The starting design is a 70-residue helical minibinder set against 50S ribosomal protein L22 from Candidatus Legionella polyplacis. All structures and binding effects described here are computed, and none has been measured.

Target: MEVKVKLKNAPISAQKCKLIVNVIRNKTLSDSINILRFLPKKGARILLKMLESLISNAENNHNIDIDSLKISVIYVNDGIKFKRIVPRAKGRSNKIYKKFCHIVIKASDGGKVN

Starting design: PPYAKRLILAMNDKQQEMLLILMPEVIKAGGKESPKEIVEKYAGNFSEKDRRDFVIVLEEFQAYLERRNQ

Predicted starting complex, target first:
């Protein structure tokens, strides 16, 4: 059995998000949640909310044993990018980029199709 | 704020990448290896100060895990 969640245009760059994604790939949901709750990072908070939504879907729509779920697929793609002008000094400004990403998480319990 | 949280927020990208490698190892060890042993095993190329910081963070993480399991 597989449960999926997607988040489009998460307010974090794909590069920053991938660091955390690589750590939790193929971990149980429980281990992943423990890691994500402990880290004081924006990417960890975003991913934690996604895992909470995944659990809710699993309980409500699929009758899945949550304790058996592992993150089987997780990936991040680049999203939109905004050029922002940030005032620094009088008459001067810096350009920064506001980057977004798309995140997909799938969790599986080992599946009927093994 | 907790000391470990301040240390994590001050870490650069390479330190954060290493910490993210170490945290799952603390979970897998289940108390059989200390955070110090785990840091020595994986983070030998980091400075002594960085390794001490990793140990402090992992000890707090281990305590967090124990509280959750109780």
């Amino acid at each position: 059995m597989e449960v999926k969640v997607k988040l489009k245009n998460a307010p974090i760059s794909a590069q920053k998000c991938k660091l955390i994604v690589n750590v939790i790939r193929n971990k149980t949901l429980s281990d992943s949640i423990n890691i994500l709750r402990f880290l004081p990072k924006k990417g960890a908070r975003i991913l934690l909310k996604m895992l909470e939504s995944l659990i809710s879907n699993a309980e409500n729509n699929h009758n899945i044993d949550i304790d058996s779920l592992k993150i089987s697929v997780i990936y991040v793609n680049d999203g939109i990018k905004f050029k922002r002008i940030v005032p620094r000094a009088k008459g001067r400004s810096n350009k920064i980029y506001k980057k977004f990403c798309h995140i997909v998480i799938k969790a599986s319990d080992g599946g009927k199709v093994n | 704020p907790p000391y470990a949280k301040r240390l994590i927020l001050a870490m650069n990208d390479k330190q954060q990448e290493m910490l993210l490698i170490l945290m799952p190892e603390v979970i897998k060890a289940g108390g059989k290896e200390s955070p110090k042993e785990i840091v020595e095993k994986y983070a030998g190329n980091f400075s002594e100060k960085d390794r001490r910081d990793f140990v402090i963070v992992l000890e707090e993480f281990q305590a967090y895990l124990e509280r959750r399991n109780q």

In helix 1 of the binder, K5, I8 and L9 gather around target P40, with I8 also reaching F38. Helix 2 lays Q16 against target K41, while its L20, M23, P24 and I27 cover a largely hydrophobic stretch comprising target L19, V23, K27, D31, I35, F38 and L39. From helix 4, E60, F61 and Y64 surround target F38, F61 also meets I35, and Y64, L65 and R68 lie against N34.

## Candidate 1: Q16M and R68Q

Computationally, the binder carrying Q16M and R68Q binds more favorably than the starting design. Binder M16 rests on target K41 as the glutamine did. Binder R68 donated a hydrogen bond to target N34 but sat near the like charge of R37, whereas neutral Q68 only grazes both. Relief of that repulsion may help, as may methionine's fit against the lysine's hydrocarbon stem. Both mutations are kept, and this candidate becomes the working design.

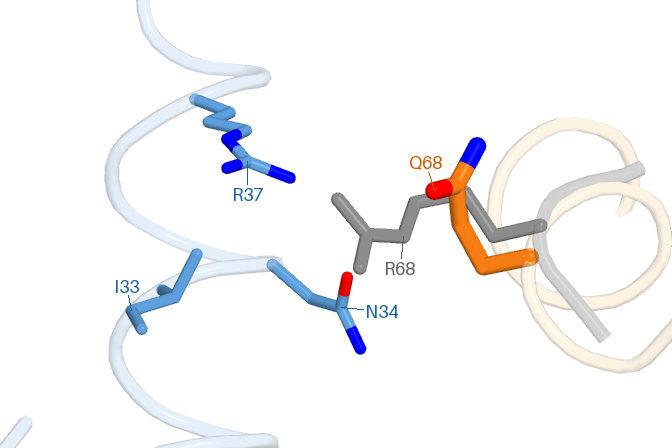
R68Q near target I33, N34 and R37, with the old side chain in gray, the new one in orange and target residues in blue. Each close-up shows one of several predicted models, with close polar atoms joined by dashes; the text goes by what most predictions agree on, which may be fewer bonds.

## Candidate 2: L9K and F61E

What L9K and F61E do together is sharply reduce predicted binding. Binder L9 lay on target P40 and F61 on I35 and F38, but the mutant cannot be placed on the target with confidence. Putting a carboxylate on a hydrophobic patch is a plausible cause, although this pair cannot establish it. Neither mutation is kept.

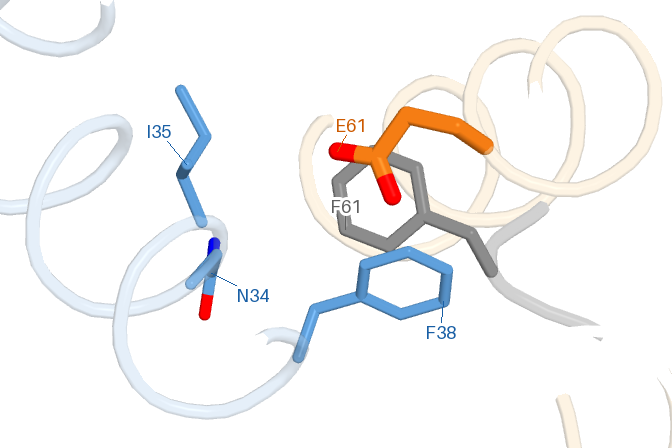
F61E beside target N34, I35 and F38.

## Candidate 3: L9R

L9R has essentially no effect on predicted binding. The arginine meets target P40 as the leucine did, so this helix 1 site accepts a charge, perhaps because the stem touches the proline while the tip stays in water. The working design retains L9.

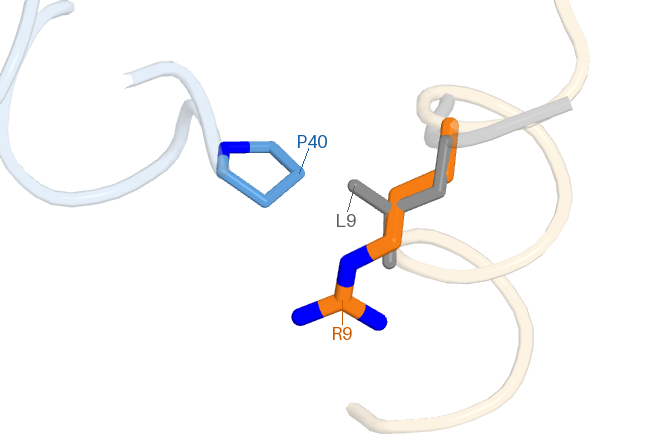
L9R beside target P40.

## Candidate 4: F61Y and Y64I

In the model, the binder carrying F61Y and Y64I binds far less favorably than the working design. Binder Y61 still covers target I35 and F38, but brings a hydroxyl to a nonpolar site. Binder I64 keeps F38 and loses the tyrosine's reach to N34. Either change in helix 4 could be responsible, and both are dropped.

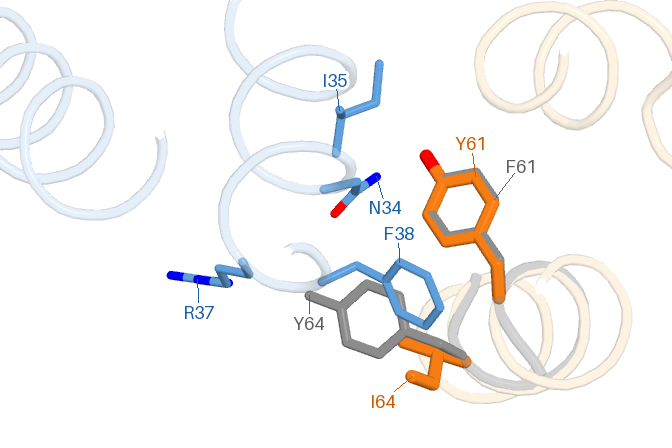
F61Y and Y64I against target N34, I35, R37 and F38.

## Candidate 5: K5L and Q68T

The effect of K5L with Q68T is to reduce predicted binding. Binder L5 adds target F38 to the lysine's contact with P40, while T68 brushes N34 and no longer approaches R37. These modest shifts do not explain the decline, but an added hydrophobic contact evidently does not guarantee a gain. The pair is discarded.

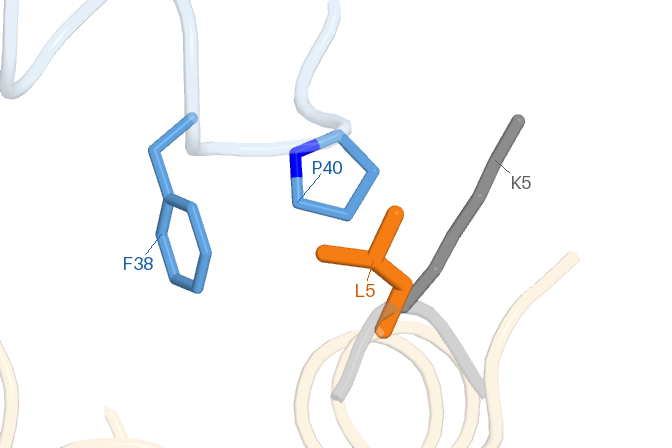
K5L beside target F38 and P40.

## Candidate 6: A63L

A63L leaves predicted binding about the same. Neither alanine nor leucine at this helix 4 position makes lasting contact with the target, so the extra hydrophobic bulk appears to have nothing to engage. A63 stays.

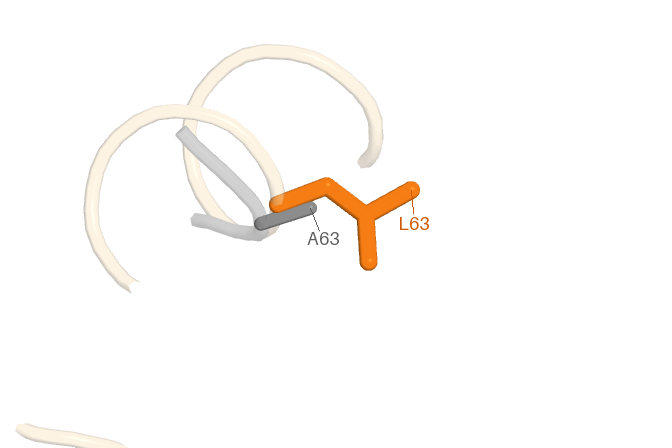
A63L, with no target residue close enough to be drawn.

## Candidate 7: L20I and E60K

By computation, the binder with L20I and E60K compares unfavorably with the working design. Binder L20 lies on target L19 and V23; the isoleucine keeps V23 but trades L19 for the target's own I20. Binder K60 stays on target F38, with the charge reversed. The altered branching could fit less well, or the lysine could be unwelcome on a target face rich in basic residues. Neither is adopted.

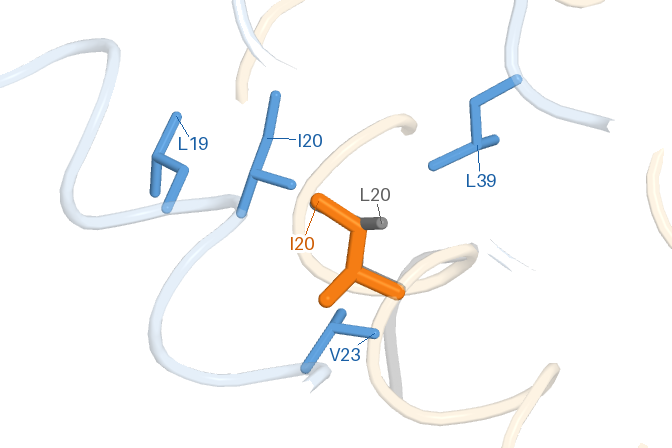
Binder mutation L20I among target L19, I20, V23 and L39.

## Candidate 8: K5V and Y64E

What K5V and Y64E do is lower the expected affinity. Binder V5 preserves the contact with target P40, whereas E64 has no stable partner where the tyrosine covered N34 and F38. Losing the aromatic ring is the more visible explanation, though the valine may contribute. The working design is unchanged.

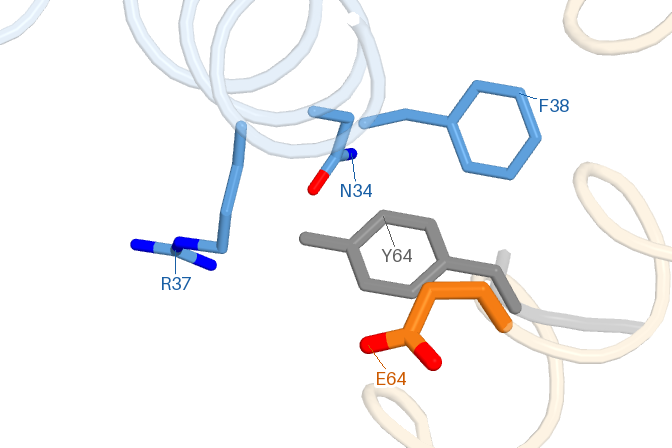
Y64E near target N34, R37 and F38.

## Candidate 9: L20I and E60I

L20I with E60I greatly weakens predicted binding. This time the binder's isoleucine at 20 retains target L19 and V23, and I60 touches F38 as the glutamate did, so the contacts offer no explanation. The candidate differs from candidate 7 only at position 60, suggesting that isoleucine suits that site even less than lysine, possibly because a β-branched residue sits poorly in the helix. Both mutations are rejected.

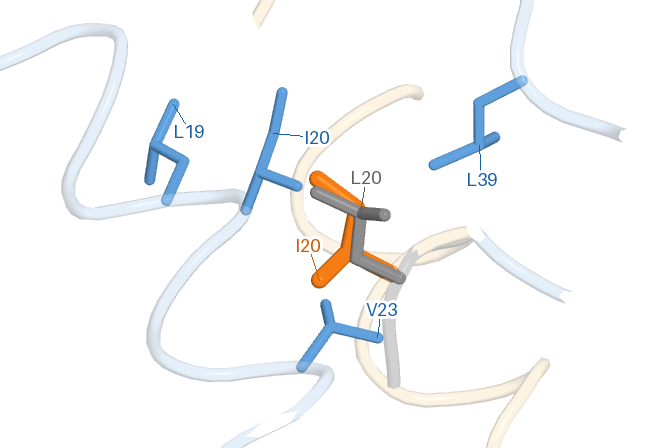
Binder mutation L20I, here from the pairing with E60I, among target L19, I20, V23 and L39.

## Candidate 10: F61V

Computationally, the binder carrying F61V binds much less favorably than the working design. The phenylalanine spanned target I35 and F38, while valine reaches only F38. The disturbance spreads to helix 2, where binder M23 loses I35 and F38 and binder P24 loses K27. New contacts from binder K5 to F38 and Q68 to N34 do not compensate. The ring seems both to fill the center of the interface and to hold its neighbors in place, and F61 is retained.

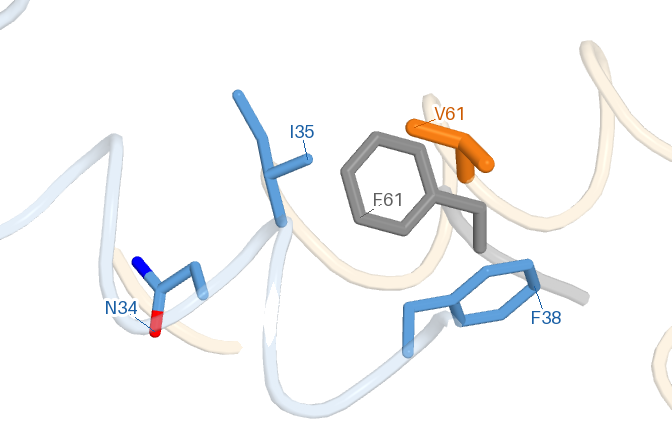
F61V facing target N34, I35 and F38.

## Candidate 11: K5R

K5R essentially leaves modelled binding as it was. Arginine keeps the positive charge, the long stem and the contact with target P40, so the two residues appear interchangeable here. K5 remains.

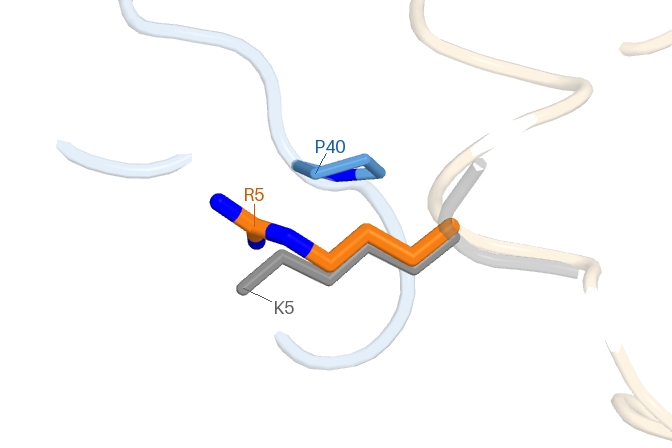
K5R beside target P40.

## Candidate 12: M16Q and Q68L

M16Q with Q68L substantially weakens predicted binding. The restored binder Q16 hydrogen-bonds to target K41 in place of methionine's packing, and L68 settles on N34, which glutamine only skimmed. Both look like gains, yet an exposed hydrogen bond competes with water, and leucine cannot satisfy the asparagine's amide. The result is consistent with a benefit from M16 without isolating it. The working design keeps M16 and Q68.

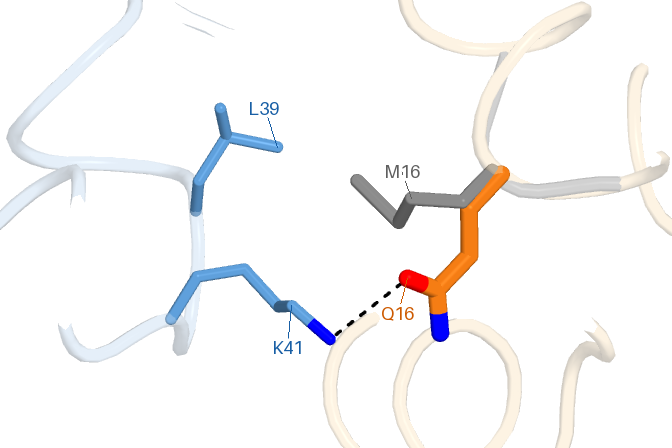
M16Q near target L39 and K41.

## Candidate 13: I8P and M23F

The binder carrying I8P and M23F is computed to bind far less favorably than the working design. Binder P8 gives up the isoleucine's hold on target F38 and P40, and K5 also leaves P40. Binder F23 retains methionine's partners, I35, F38 and L39. Elsewhere, binder L7 reaches F38, F61 reaches N34, and Y64 hydrogen-bonds to N34. Proline lacks the backbone NH that a helix uses and may distort helix 1, although crowding by the rigid F23 cannot be excluded. Neither mutation is carried forward.

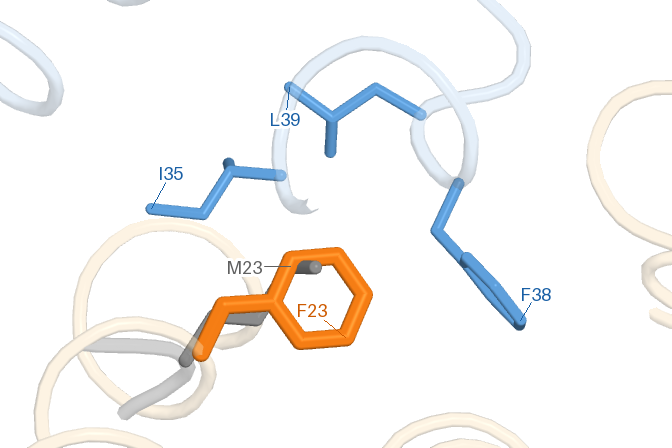
M23F against target I35, F38 and L39.

## Candidate 14: E60K and L65F

Together, E60K and L65F reduce predicted binding. The partners are unchanged, with binder position 60 on target F38 and position 65 on N34. Both candidates containing E60K fare worse, which hints that the charge reversal is costly, but each has a second mutation, and here the larger ring may fit poorly against N34. The pair is set aside.

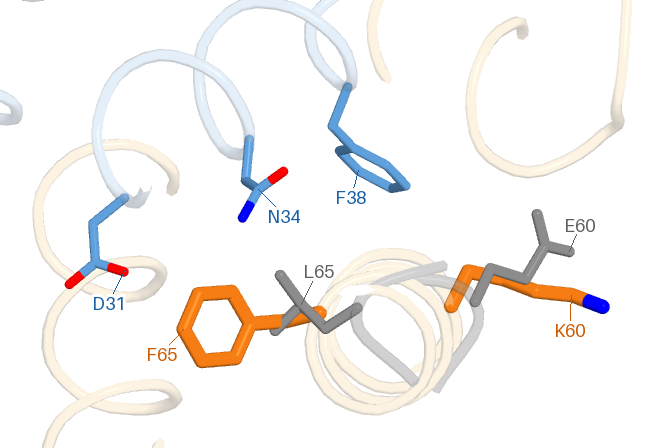
L65F and E60K near target D31, N34 and F38.

## Candidate 15: P24M

P24M greatly improves predicted binding. In the working design, binder P24 touches target V23 and K27; methionine keeps both and extends to I35. Other contacts appear as well: binder I8 reaches target L39, and binder D13 hydrogen-bonds to Q15 and lies against L19. The flexible side chain probably fills the hydrophobic space between V23 and I35, and removing proline may let helix 2 seat better along its length. The mutation joins M16 and Q68 in the working design.

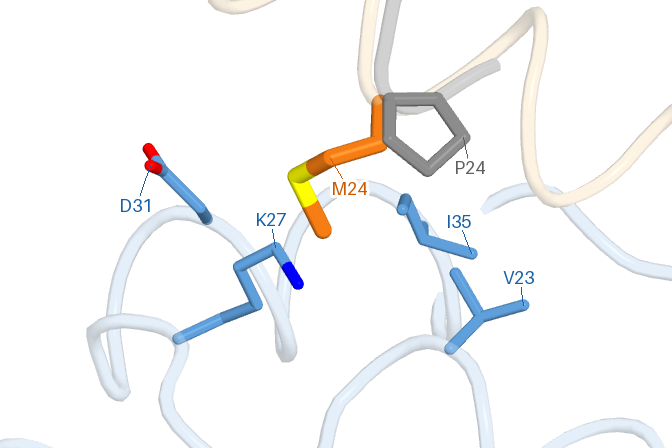
P24M among target V23, K27, D31 and I35.

## Candidate 16: L9K

Computationally, the binder carrying L9K binds comparably to the working design. The lysine maintains the contact with target P40, and a salt bridge forms between binder D13 and target K16 without evident benefit. Although the background now includes M24, this tolerance points to F61E as the likelier source of the loss in candidate 2. L9K is not adopted.

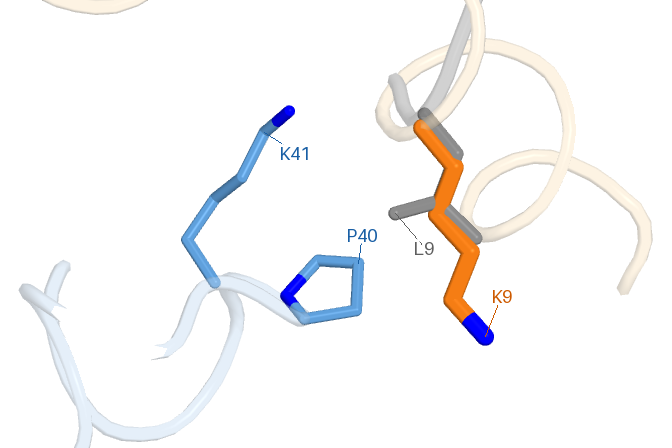
L9K near target P40 and K41.

## Candidate 17: M24L and Y64F

What M24L and Y64F do is reduce modelled binding. Binder L24 meets the same target residues as methionine, V23, K27 and I35, while F64 keeps N34 and F38 and adds R37. Binder V57 gains F38 and Q68 hydrogen-bonds to R37, but F61 loses N34. Branched leucine may fit less closely, or the tyrosine hydroxyl may matter; the contacts do not decide between them. M24 and Y64 stay.

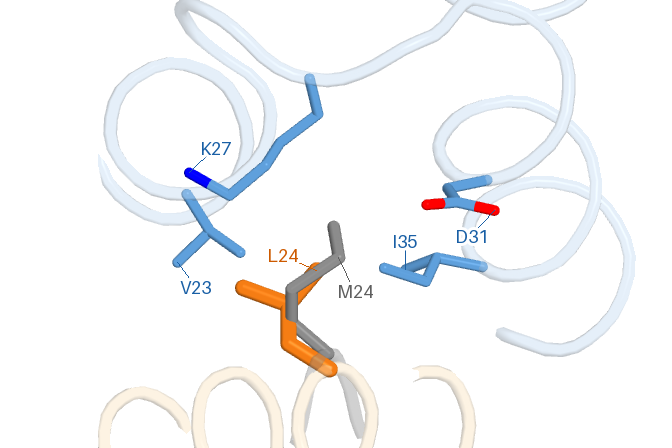
M24L among target V23, K27, D31 and I35.

## Candidate 18: E60D

E60D has no appreciable effect on predicted binding. The shorter aspartate still touches target F38, and binder V57 comes into contact with the same ring. Side-chain length seems to matter little here when the negative charge is preserved. The working design keeps E60.

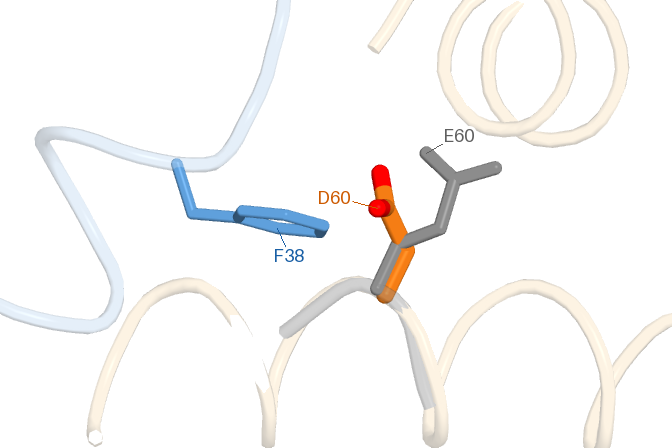
E60D beside target F38.

## Candidate 19: L9Y

The binder carrying L9Y is predicted to bind about as well as the working design. Tyrosine does not sustain the leucine's contact with target P40, while binder V57 again picks up F38. Together with the arginine and lysine results, this suggests that position 9 contributes little. The mutation is not kept.

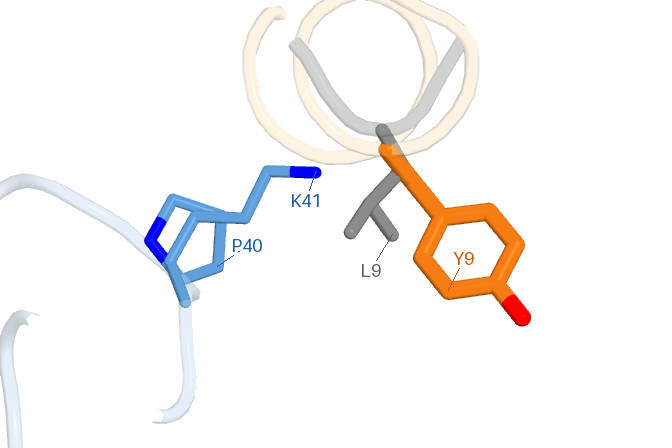
L9Y near target P40 and K41.

## The final design

The best design overall is candidate 15, which carries Q16M, P24M and R68Q. It is predicted to bind far better than the starting design, and its interface is modelled with confidence.

Final design: PPYAKRLILAMNDKQMEMLLILMMEVIKAGGKESPKEIVEKYAGNFSEKDRRDFVIVLEEFQAYLERQNQ

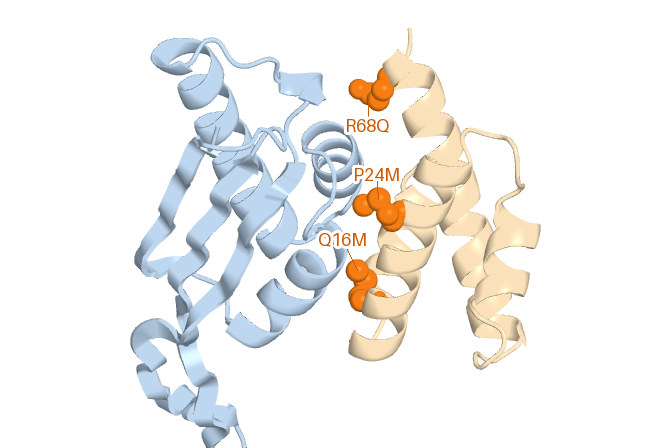
The whole final complex, with the target in pale blue, the binder in pale orange and the side chains that differ from the start as orange spheres.

## What the target favors

The predictions favor a binder that covers the hydrophobic surface around target V23, I35 and F38 with side chains long enough to bridge neighboring residues. The firmest evidence comes from single mutations at two binder positions: phenylalanine at 61, spanning I35 and F38, is far better than valine, and methionine at 24, joining V23 and K27 to I35, is far better than proline.

Around these, the favored binder keeps I8 on the target's F38 to P40 stretch, L20 on L19 and V23, M23 on I35, F38 and L39, and Y64 across N34 and F38. It also has methionine at 16 against target K41, neutral glutamine at 68 near R37, and an acidic residue at 60, either glutamate or aspartate. Apart from that last equivalence, these preferences rest on paired mutations and are less certain. Binder position 5 accepts lysine or arginine, position 9 accepts basic or aromatic replacements, and position 63 gains nothing from leucine.

The predictions argue against shrinking binder F61 and, more tentatively, against placing a charge there, removing the ring at 64, putting proline at 8, or using lysine or isoleucine at 60. Additional hydrophobic contacts or hydrogen bonds at the rim do not reliably improve predicted binding, whereas close nonpolar packing over target I35 and F38 accompanies the best results.